# A nanobody against a cupin type-2 domain-containing protein

The starting design is a nanobody that meets its target, a cupin type-2 domain-containing protein, with all three CDR loops. CDR1 and CDR2 rest against a stretch near the target's N-terminus, while the long CDR3 reaches from there to the C-terminal segment. None of these binders has been made or assayed, and both structures and outcomes are computed.

Target sequence: MRDFPEFMKSSLNRISSKEQNTKDIEGYFYNGADGSQMAFWTCHSDRISKKHTHEFVEYMVCVSGQYTVIMNDKEYVLNPGDEILIPKGTEQWGKCIAGTRTIHAFGGKRIHGESES

Starting nanobody: EVQLVESGGGLVQPGGSLRLSCAASGRTDGIIFMAWYRQAPGKGRELVAGIFDDGDIDYADSVKGRFTISRDNAKNTLYLQMNSLRPEDTAVYYCVAVVYERLRRGSSDVRRYIYWGQGTLVTVSS

Modelled complex:
Amino acid sequence: MRDFPEFMKSSLNRISSKEQNTKDIEGYFYNGADGSQMAFWTCHSDRISKKHTHEFVEYMVCVSGQYTVIMNDKEYVLNPGDEILIPKGTEQWGKCIAGTRTIHAFGGKRIHGESES
Amino acid sequence: EVQLVESGGGLVQPGGSLRLSCAASGRTDGIIFMAWYRQAPGKGRELVAGIFDDGDIDYADSVKGRFTISRDNAKNTLYLQMNSLRPEDTAVYYCVAVVYERLRRGSSDVRRYIYWGQGTLVTVSS
């Protein structure tokens, strides 16, 4: 995967920097017809996310670069092809290097409300 | 809640120009995206041009080089300058604003609302 997929590159699906935990990342989300939600992110520089939690489980796969998840006082380094499940309610944060791309599947909605499907 | 009021539509000959305006009022501090969409008879709504809160701009391929979107943040007004108009540009043009709010202070999760204007008709014909 080298760019965001065309099915999610609608302007209405672009995630604003005001809605994100990490500066200088580009992201798009997509709502499935069944209510599922996924997001793709690209980090343009070395960045650290804010600590956060979700009211749902999160599945994440690293596509390129390297993303490190920190939770439960442990670091989990994800190289391309590695995946992780982050349980509901888990306090987490992360580190990425420039060029890192990740795919997320959410067990709930990261972005609630109206969107283009 | 955000209210959007469009103006500037009308009848124009091919090759002519029009400038659309959209005044936003209400709770505008959460606007993250404003855009013009259009709907021609028998077709769905399509993006014409949009401007993000970071200033990045997206244009439909069919209008690149002919249309220019801009925003006056002091007036909360979105503009669309339409040049070299063609009959296929005939449509109802809608102003759109996407507004976000956090579910709670400091939350990474957000809620979005999409507001649409009532539309302004642009007719391009001889």
């Amino acid at each position: 995967m080298r760019d965001f997929p065309e099915f999610m590159k609608s302007s209405l699906n672009r995630i604003s920097s005001k809605e994100q935990n990490t500066k200088d990342i580009e992201g798009y989300f997509y709502n499935g017809a069944d209510g599922s939600q996924m997001a793709f992110w690209t980090c343009h520089s070395d960045r650290i996310s804010k600590k956060h939690t979700h009211e749902f489980v999160e599945y994440m796969v690293c596509v390129s670069g390297q993303y490190t998840v920190i939770m439960n006082d442990k670091e989990y380094v994800l190289n391309p092809g590695d995946e992780i499940l982050i349980p509901k309610g888990t306090e987490q944060w992360g580190k990425c290097i420039a060029g890192t791309r990740t795919i997320h599947a959410f067990g709930g909605k990261r972005i609630h409300g109206e969107s283009e499907s | 809640e955000v209210q959007l009021v469009e103006s500037g539509g009308g009848l124009v000959q091919p090759g002519g120009s029009l400038r659309l305006s959209c005044a936003a009022s209400g709770r505008t501090d959460g606007i993250i995206f404003m855009a013009w969409y259009r709907q021609a008879p028998g077709k769905g709504r399509e993006l014409v041009a949009g401007i993000f809160d970071d200033g990045d701009i997206d244009y439909a391929d069919s209008v690149k080089g002919r249309f220019t979107i801009s925003r006056d943040n002091a007036k909360n007004t979105l503009y669309l300058q339409m040049n070299s108009l063609r009959p296929e540009d005939t449509a109802v043009y809608y102003c759109v604003a996407v507004v976000y709010e956090r579910l709670r202070r400091g939350s990474s999760d957000v809620r979005r609302y999409i507001y649409w204007g009532q539309g302004t008709l642009v007719t391009v014909s001889s």

Numbering is sequential along each chain, without an antibody scheme. Binder F33 and Y37 cover target L12, CDR2 gathers around target R14, and binder V110 and R112 form backbone hydrogen bonds along target R110 to H112. Each design is built on the best so far, the incumbent.

## CDR3 near target H52 and K18

The S108L variant is examined for binding, and the prediction is a gain over the starting design. Leucine keeps serine's contact with target H52 but gives up a backbone hydrogen bond to target R110. Elsewhere, binder D29 and R102 gain hydrogen bonds to target K18 and E19 respectively, though some packing is lost. A larger nonpolar side chain may suit the histidine ring, or the benefit may come from the loops resettling. S108L is carried forward.

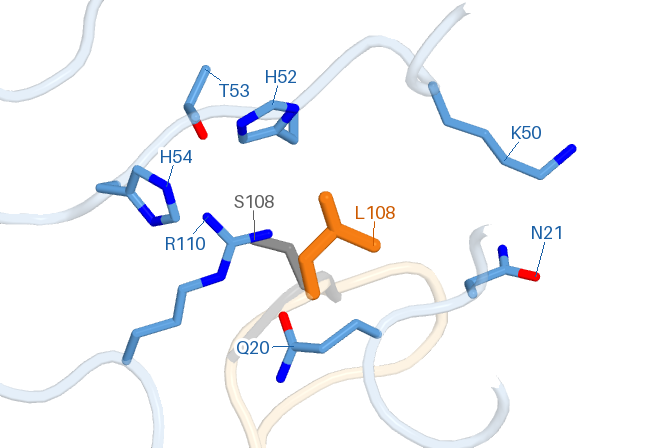
S108L near target H52, H54 and R110, with the old side chain gray, the new one orange and target residues blue. Here and below, any dashes link polar atoms that lie close in one sampled model; the text goes by what most predictions agree on, which may be fewer bonds.

Consider Y100F, which leaves predicted binding about unchanged. Either ring lies against target K18 and E19, suggesting that the hydroxyl adds little. The incumbent keeps Y100.

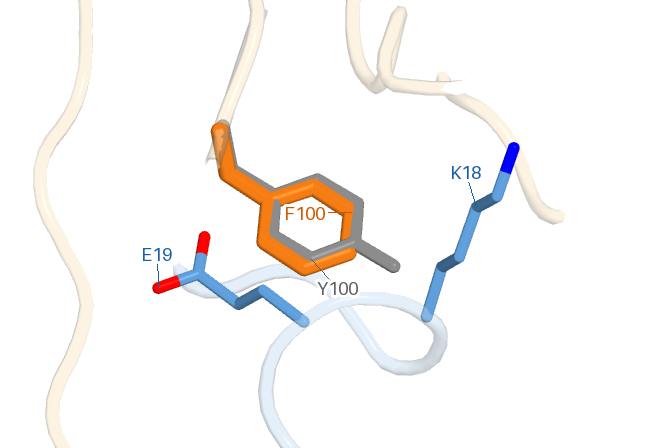
Y100F beside target K18 and E19.

## CDR2 and target R14

Swap in F52H, D56I and V99S, and the nanobody ends up a stronger predicted binder. Binder H52 touches target S11 and R14 as phenylalanine did. Binder I56 loses the salt bridge to target R14 but still packs against it, plausibly because arginine offers a hydrocarbon stem as well as a charge. Binder position 99 has no lasting target contact before or after. No swap can be credited alone, and all three are carried forward.

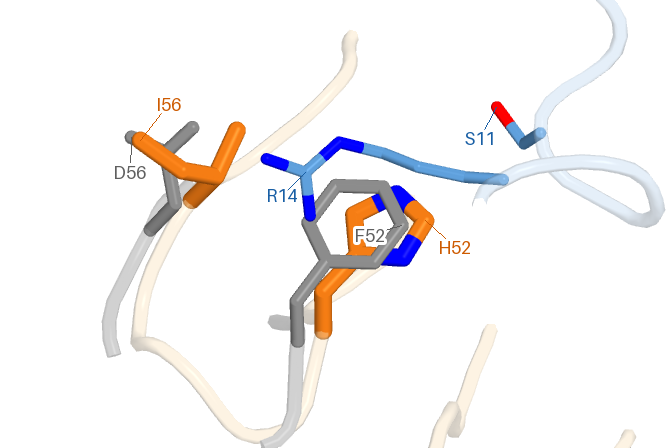
F52H and D56I beside target S11 and R14.

## The span of CDR3 and its neighbors

Next come Y100V and R102E, a large predicted regression from the incumbent. Binder Y100 lay against target K18 and E19, and binder R102 hydrogen-bonded to the backbone of that E19. The variant cannot be placed reliably, so its contacts are unknown. Removing the ring and bringing a negative charge near a target glutamate are both plausible costs.

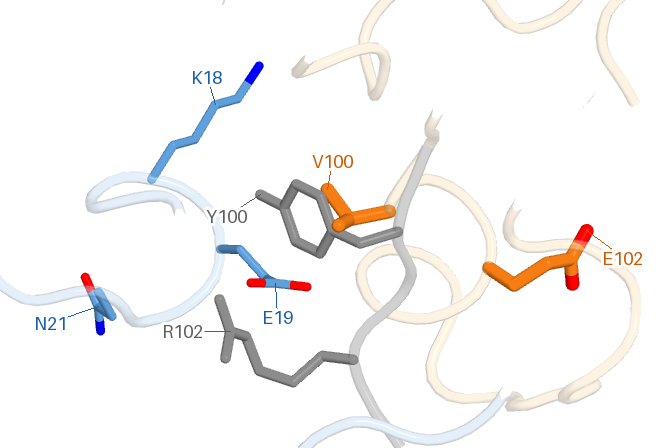
Y100V and R102E laid onto the earlier design's pose, near target K18, E19 and N21.

With D29W, L103H and G106Q, affinity is expected to decrease. Binder W29 retains the backbone hydrogen bond to target K18, and binder Q106 adds one to target T53, but binder H103 loses leucine's packing against target H112. That loss may matter, as may the loss of glycine's flexibility, but the effects cannot be separated.

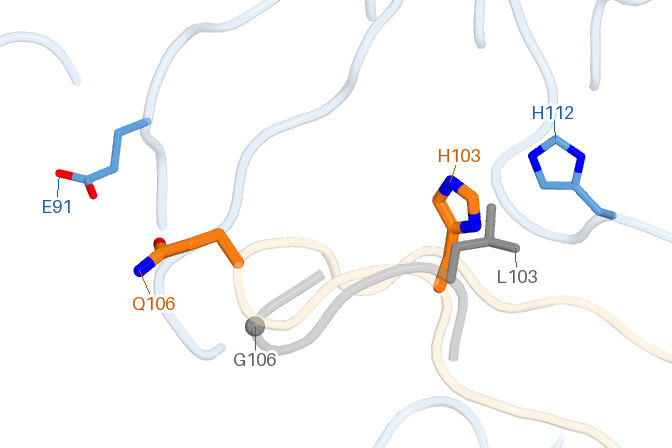
G106Q and L103H, shown with target E91 and H112.

When V110L is examined, the result is a large loss of predicted binding. Leucine preserves valine's packing against target E19 and I111 and its backbone bonds to target R110 and H112. Other contacts shift, and binder D29 loses its bond to target K18, but these changes do not readily explain so large a drop. The site may fit the shorter, beta-branched valine better.

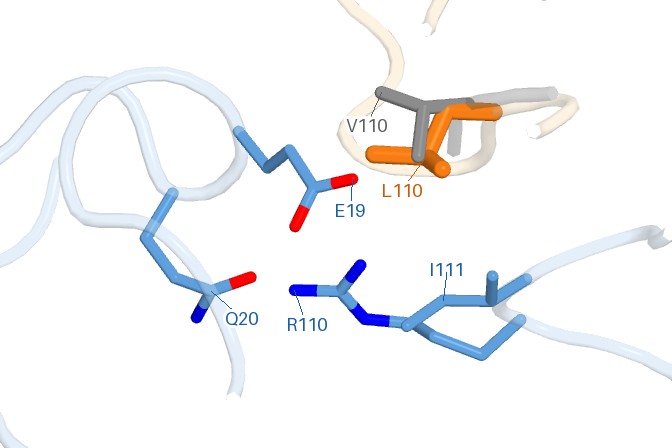
V110L among target E19, Q20, R110 and I111.

Take F33Y with L103F: the pair hurts modelled binding. Binder Y33 still covers target S11 and L12, whereas binder F103 no longer holds against target H112. Both replacements of L103 thus lose this contact in weaker-scoring designs, which hints that leucine fits best, although a hydroxyl beside nonpolar target L12 could also cost something.

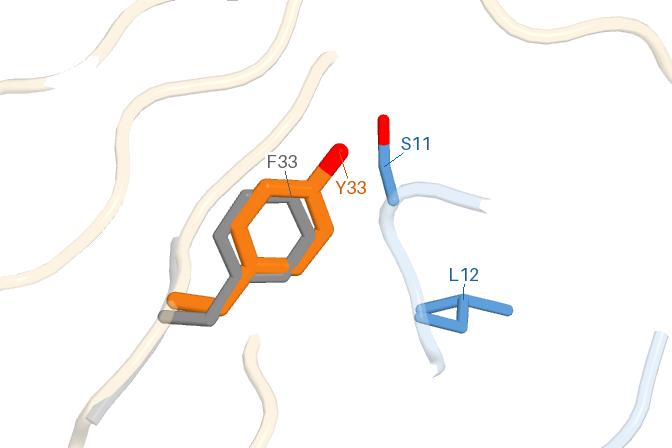
F33Y beside target S11 and L12.

## CDR3 along target H112

Swap in R111H and the nanobody is predicted to bind much like the incumbent. Histidine keeps the contact with target H112 and also reaches target G113, so arginine's length and charge seem dispensable here. The incumbent retains R111.

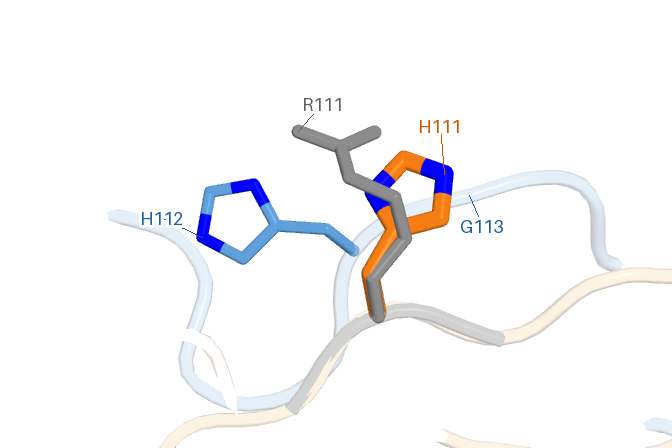
R111H beside target H112 and G113.

For G106S with R112K, the computed verdict is a steep regression. Binder S106 only grazes target K51 and H52. Binder K112 keeps arginine's salt bridge to target E19 and its hydrogen bonds to the backbone of target L12, R14 and H112, but loses contact with target F29. Arginine's flat guanidinium group may fill this site in a way lysine cannot, though the glycine swap could share the blame.

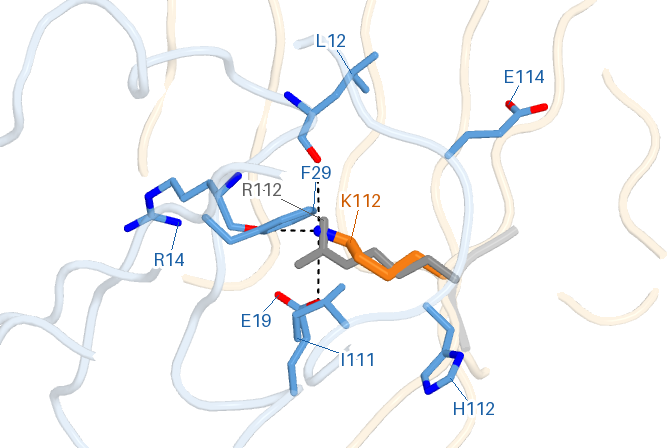
R112K among target L12, R14, E19, F29, I111 and H112.

## CDR1 and CDR2 over target S11 to R14

Given F33S and D54I, predicted affinity falls sharply. The swaps remove the ring that covered target S11 and L12 and the carboxylate that paired with target R14. No dependable pose emerges, and either loss could be responsible.

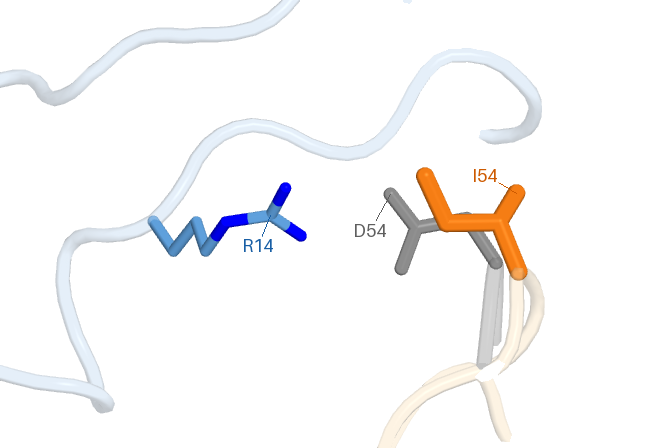
D54I laid onto the earlier design's pose, beside target R14.

## CDR3 between target Q20 and H54

Binding is next assessed for G30N with L108P, and the prediction is a gain over the incumbent. Binder position 30 only brushes target K18 either way. Binder P108 packs against target H52 and R110, as leucine does in the incumbent, and adds packing and a backbone hydrogen bond to target Q20. The backbone of binder G106 also gains a bond to target N21. Proline may hold the loop in a favorable bend, although its effect is not isolated. Both swaps are carried forward.

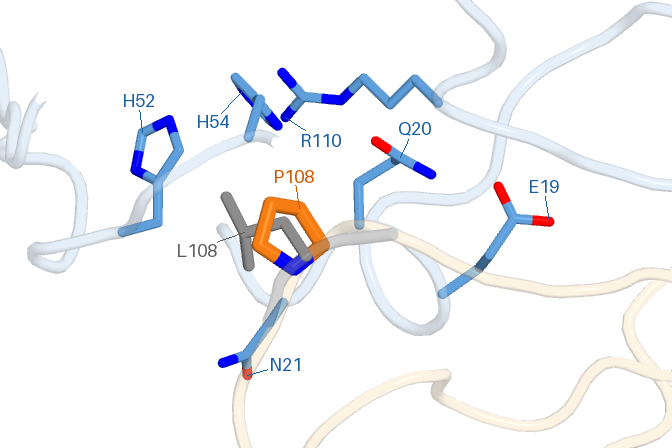
L108P among target Q20, N21, H52 and R110.

Turn to F33L with P108T, which weakens predicted binding. Binder L33 still touches target S11 and L12. Binder T108 hydrogen-bonds to target R110 but lets go of target Q20 and H52, and binder R102 and G106 lose target N21. This fits a loop-shaping role for proline, though the smaller side chain at 33 may contribute.

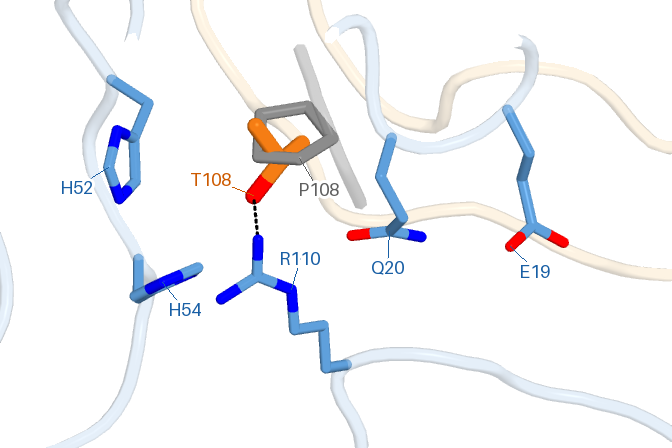
P108T near target Q20, H52 and R110.

Swap in H52F, P108S and D109T, and the nanobody ends up a far weaker predicted binder. Restored binder F52 makes the same contacts as histidine. Binder S108 bonds to target R110 but loses target Q20 and H52, while binder T109 trades aspartate's hydrogen bond with target H54 for packing against target R110. The CDR3 losses are a plausible cause, and a new salt bridge from binder R104 to target E55 does not rescue the design.

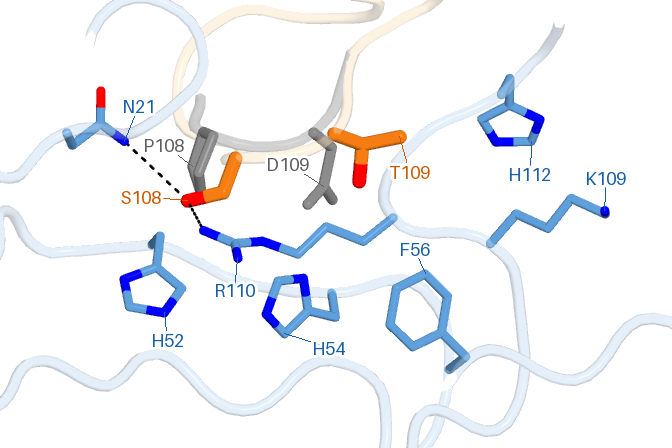
P108S and D109T near target N21, H52, H54 and R110.

## Around target E19

The case of R112T is a large predicted step back from the incumbent. Threonine hydrogen-bonds to the backbone at target H112 and E114, but the salt bridge to target E19, the bonds to target L12 and R14, and the packing against target F29 and I111 all disappear. This lone swap suggests that backbone pairing cannot replace a long side chain that ties distant parts of the target's sequence together.

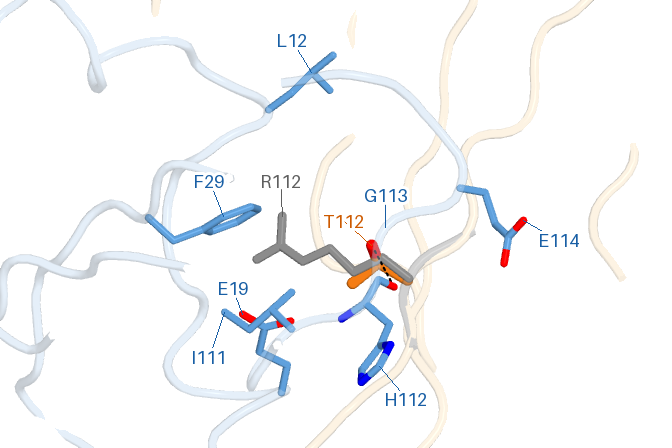
R112T among target L12, E19, F29, I111, H112 and E114.

With I32N, affinity is expected to drop steeply. Isoleucine rests on target S16 and E19, whereas asparagine finds no stable partner. Binder D29, Y100 and R102 also lose contacts with target K18, so the nonpolar side chain probably helps seat both CDR1 and CDR3.

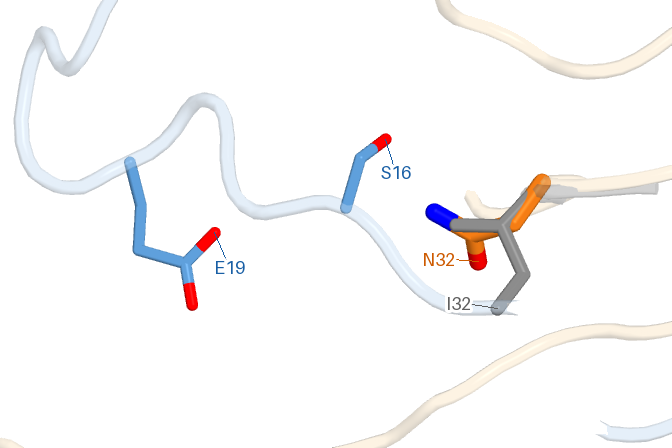
I32N beside target S16 and E19.

## The interface as a whole

The best design carries G30N, F52H, D56I, V99S and S108P relative to the start, and it is predicted to bind far better, with a confidently modelled interface.

Final nanobody: EVQLVESGGGLVQPGGSLRLSCAASGRTDNIIFMAWYRQAPGKGRELVAGIHDDGIIDYADSVKGRFTISRDNAKNTLYLQMNSLRPEDTAVYYCVAVSYERLRRGSPDVRRYIYWGQGTLVTVSS

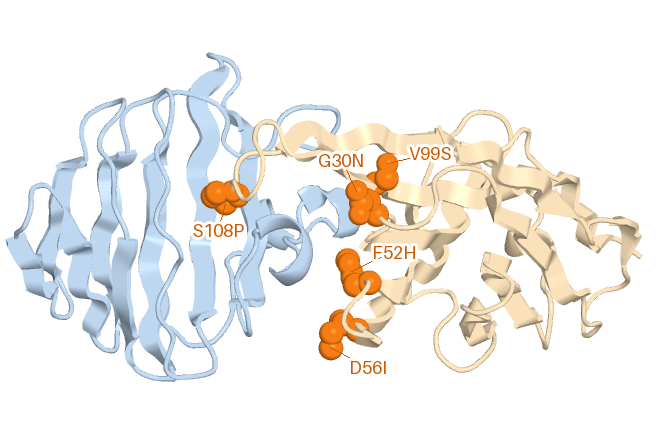
The final complex, with the target pale blue, the binder pale orange and side chains that differ from the start as orange spheres.

The predictions favor a binder that surrounds target E19 and pairs with the backbone of target R110 to H112. The clearest needs, each shown by a single swap, are nonpolar isoleucine at binder position 32, compact valine at 110 and long, charged arginine at 112. At binder position 108, leucine is preferred to serine, and proline, introduced together with N30, does better still.

Combined swaps give more tentative support to binder F33 over target L12, L103 against target H112, D109 at target H54, and an aromatic residue at binder position 100 with R102 nearby. Around target R14, the favored arrangement keeps the salt bridge from binder D54, with binder H52 and I56 supplying packing. The hydroxyl of binder Y100 and the arginine at binder position 111 appear optional.

The predictions argue against shortening binder R112, making I32 polar or enlarging V110. They also caution against assuming that a chemically similar side chain will serve, even when it touches the same target residues.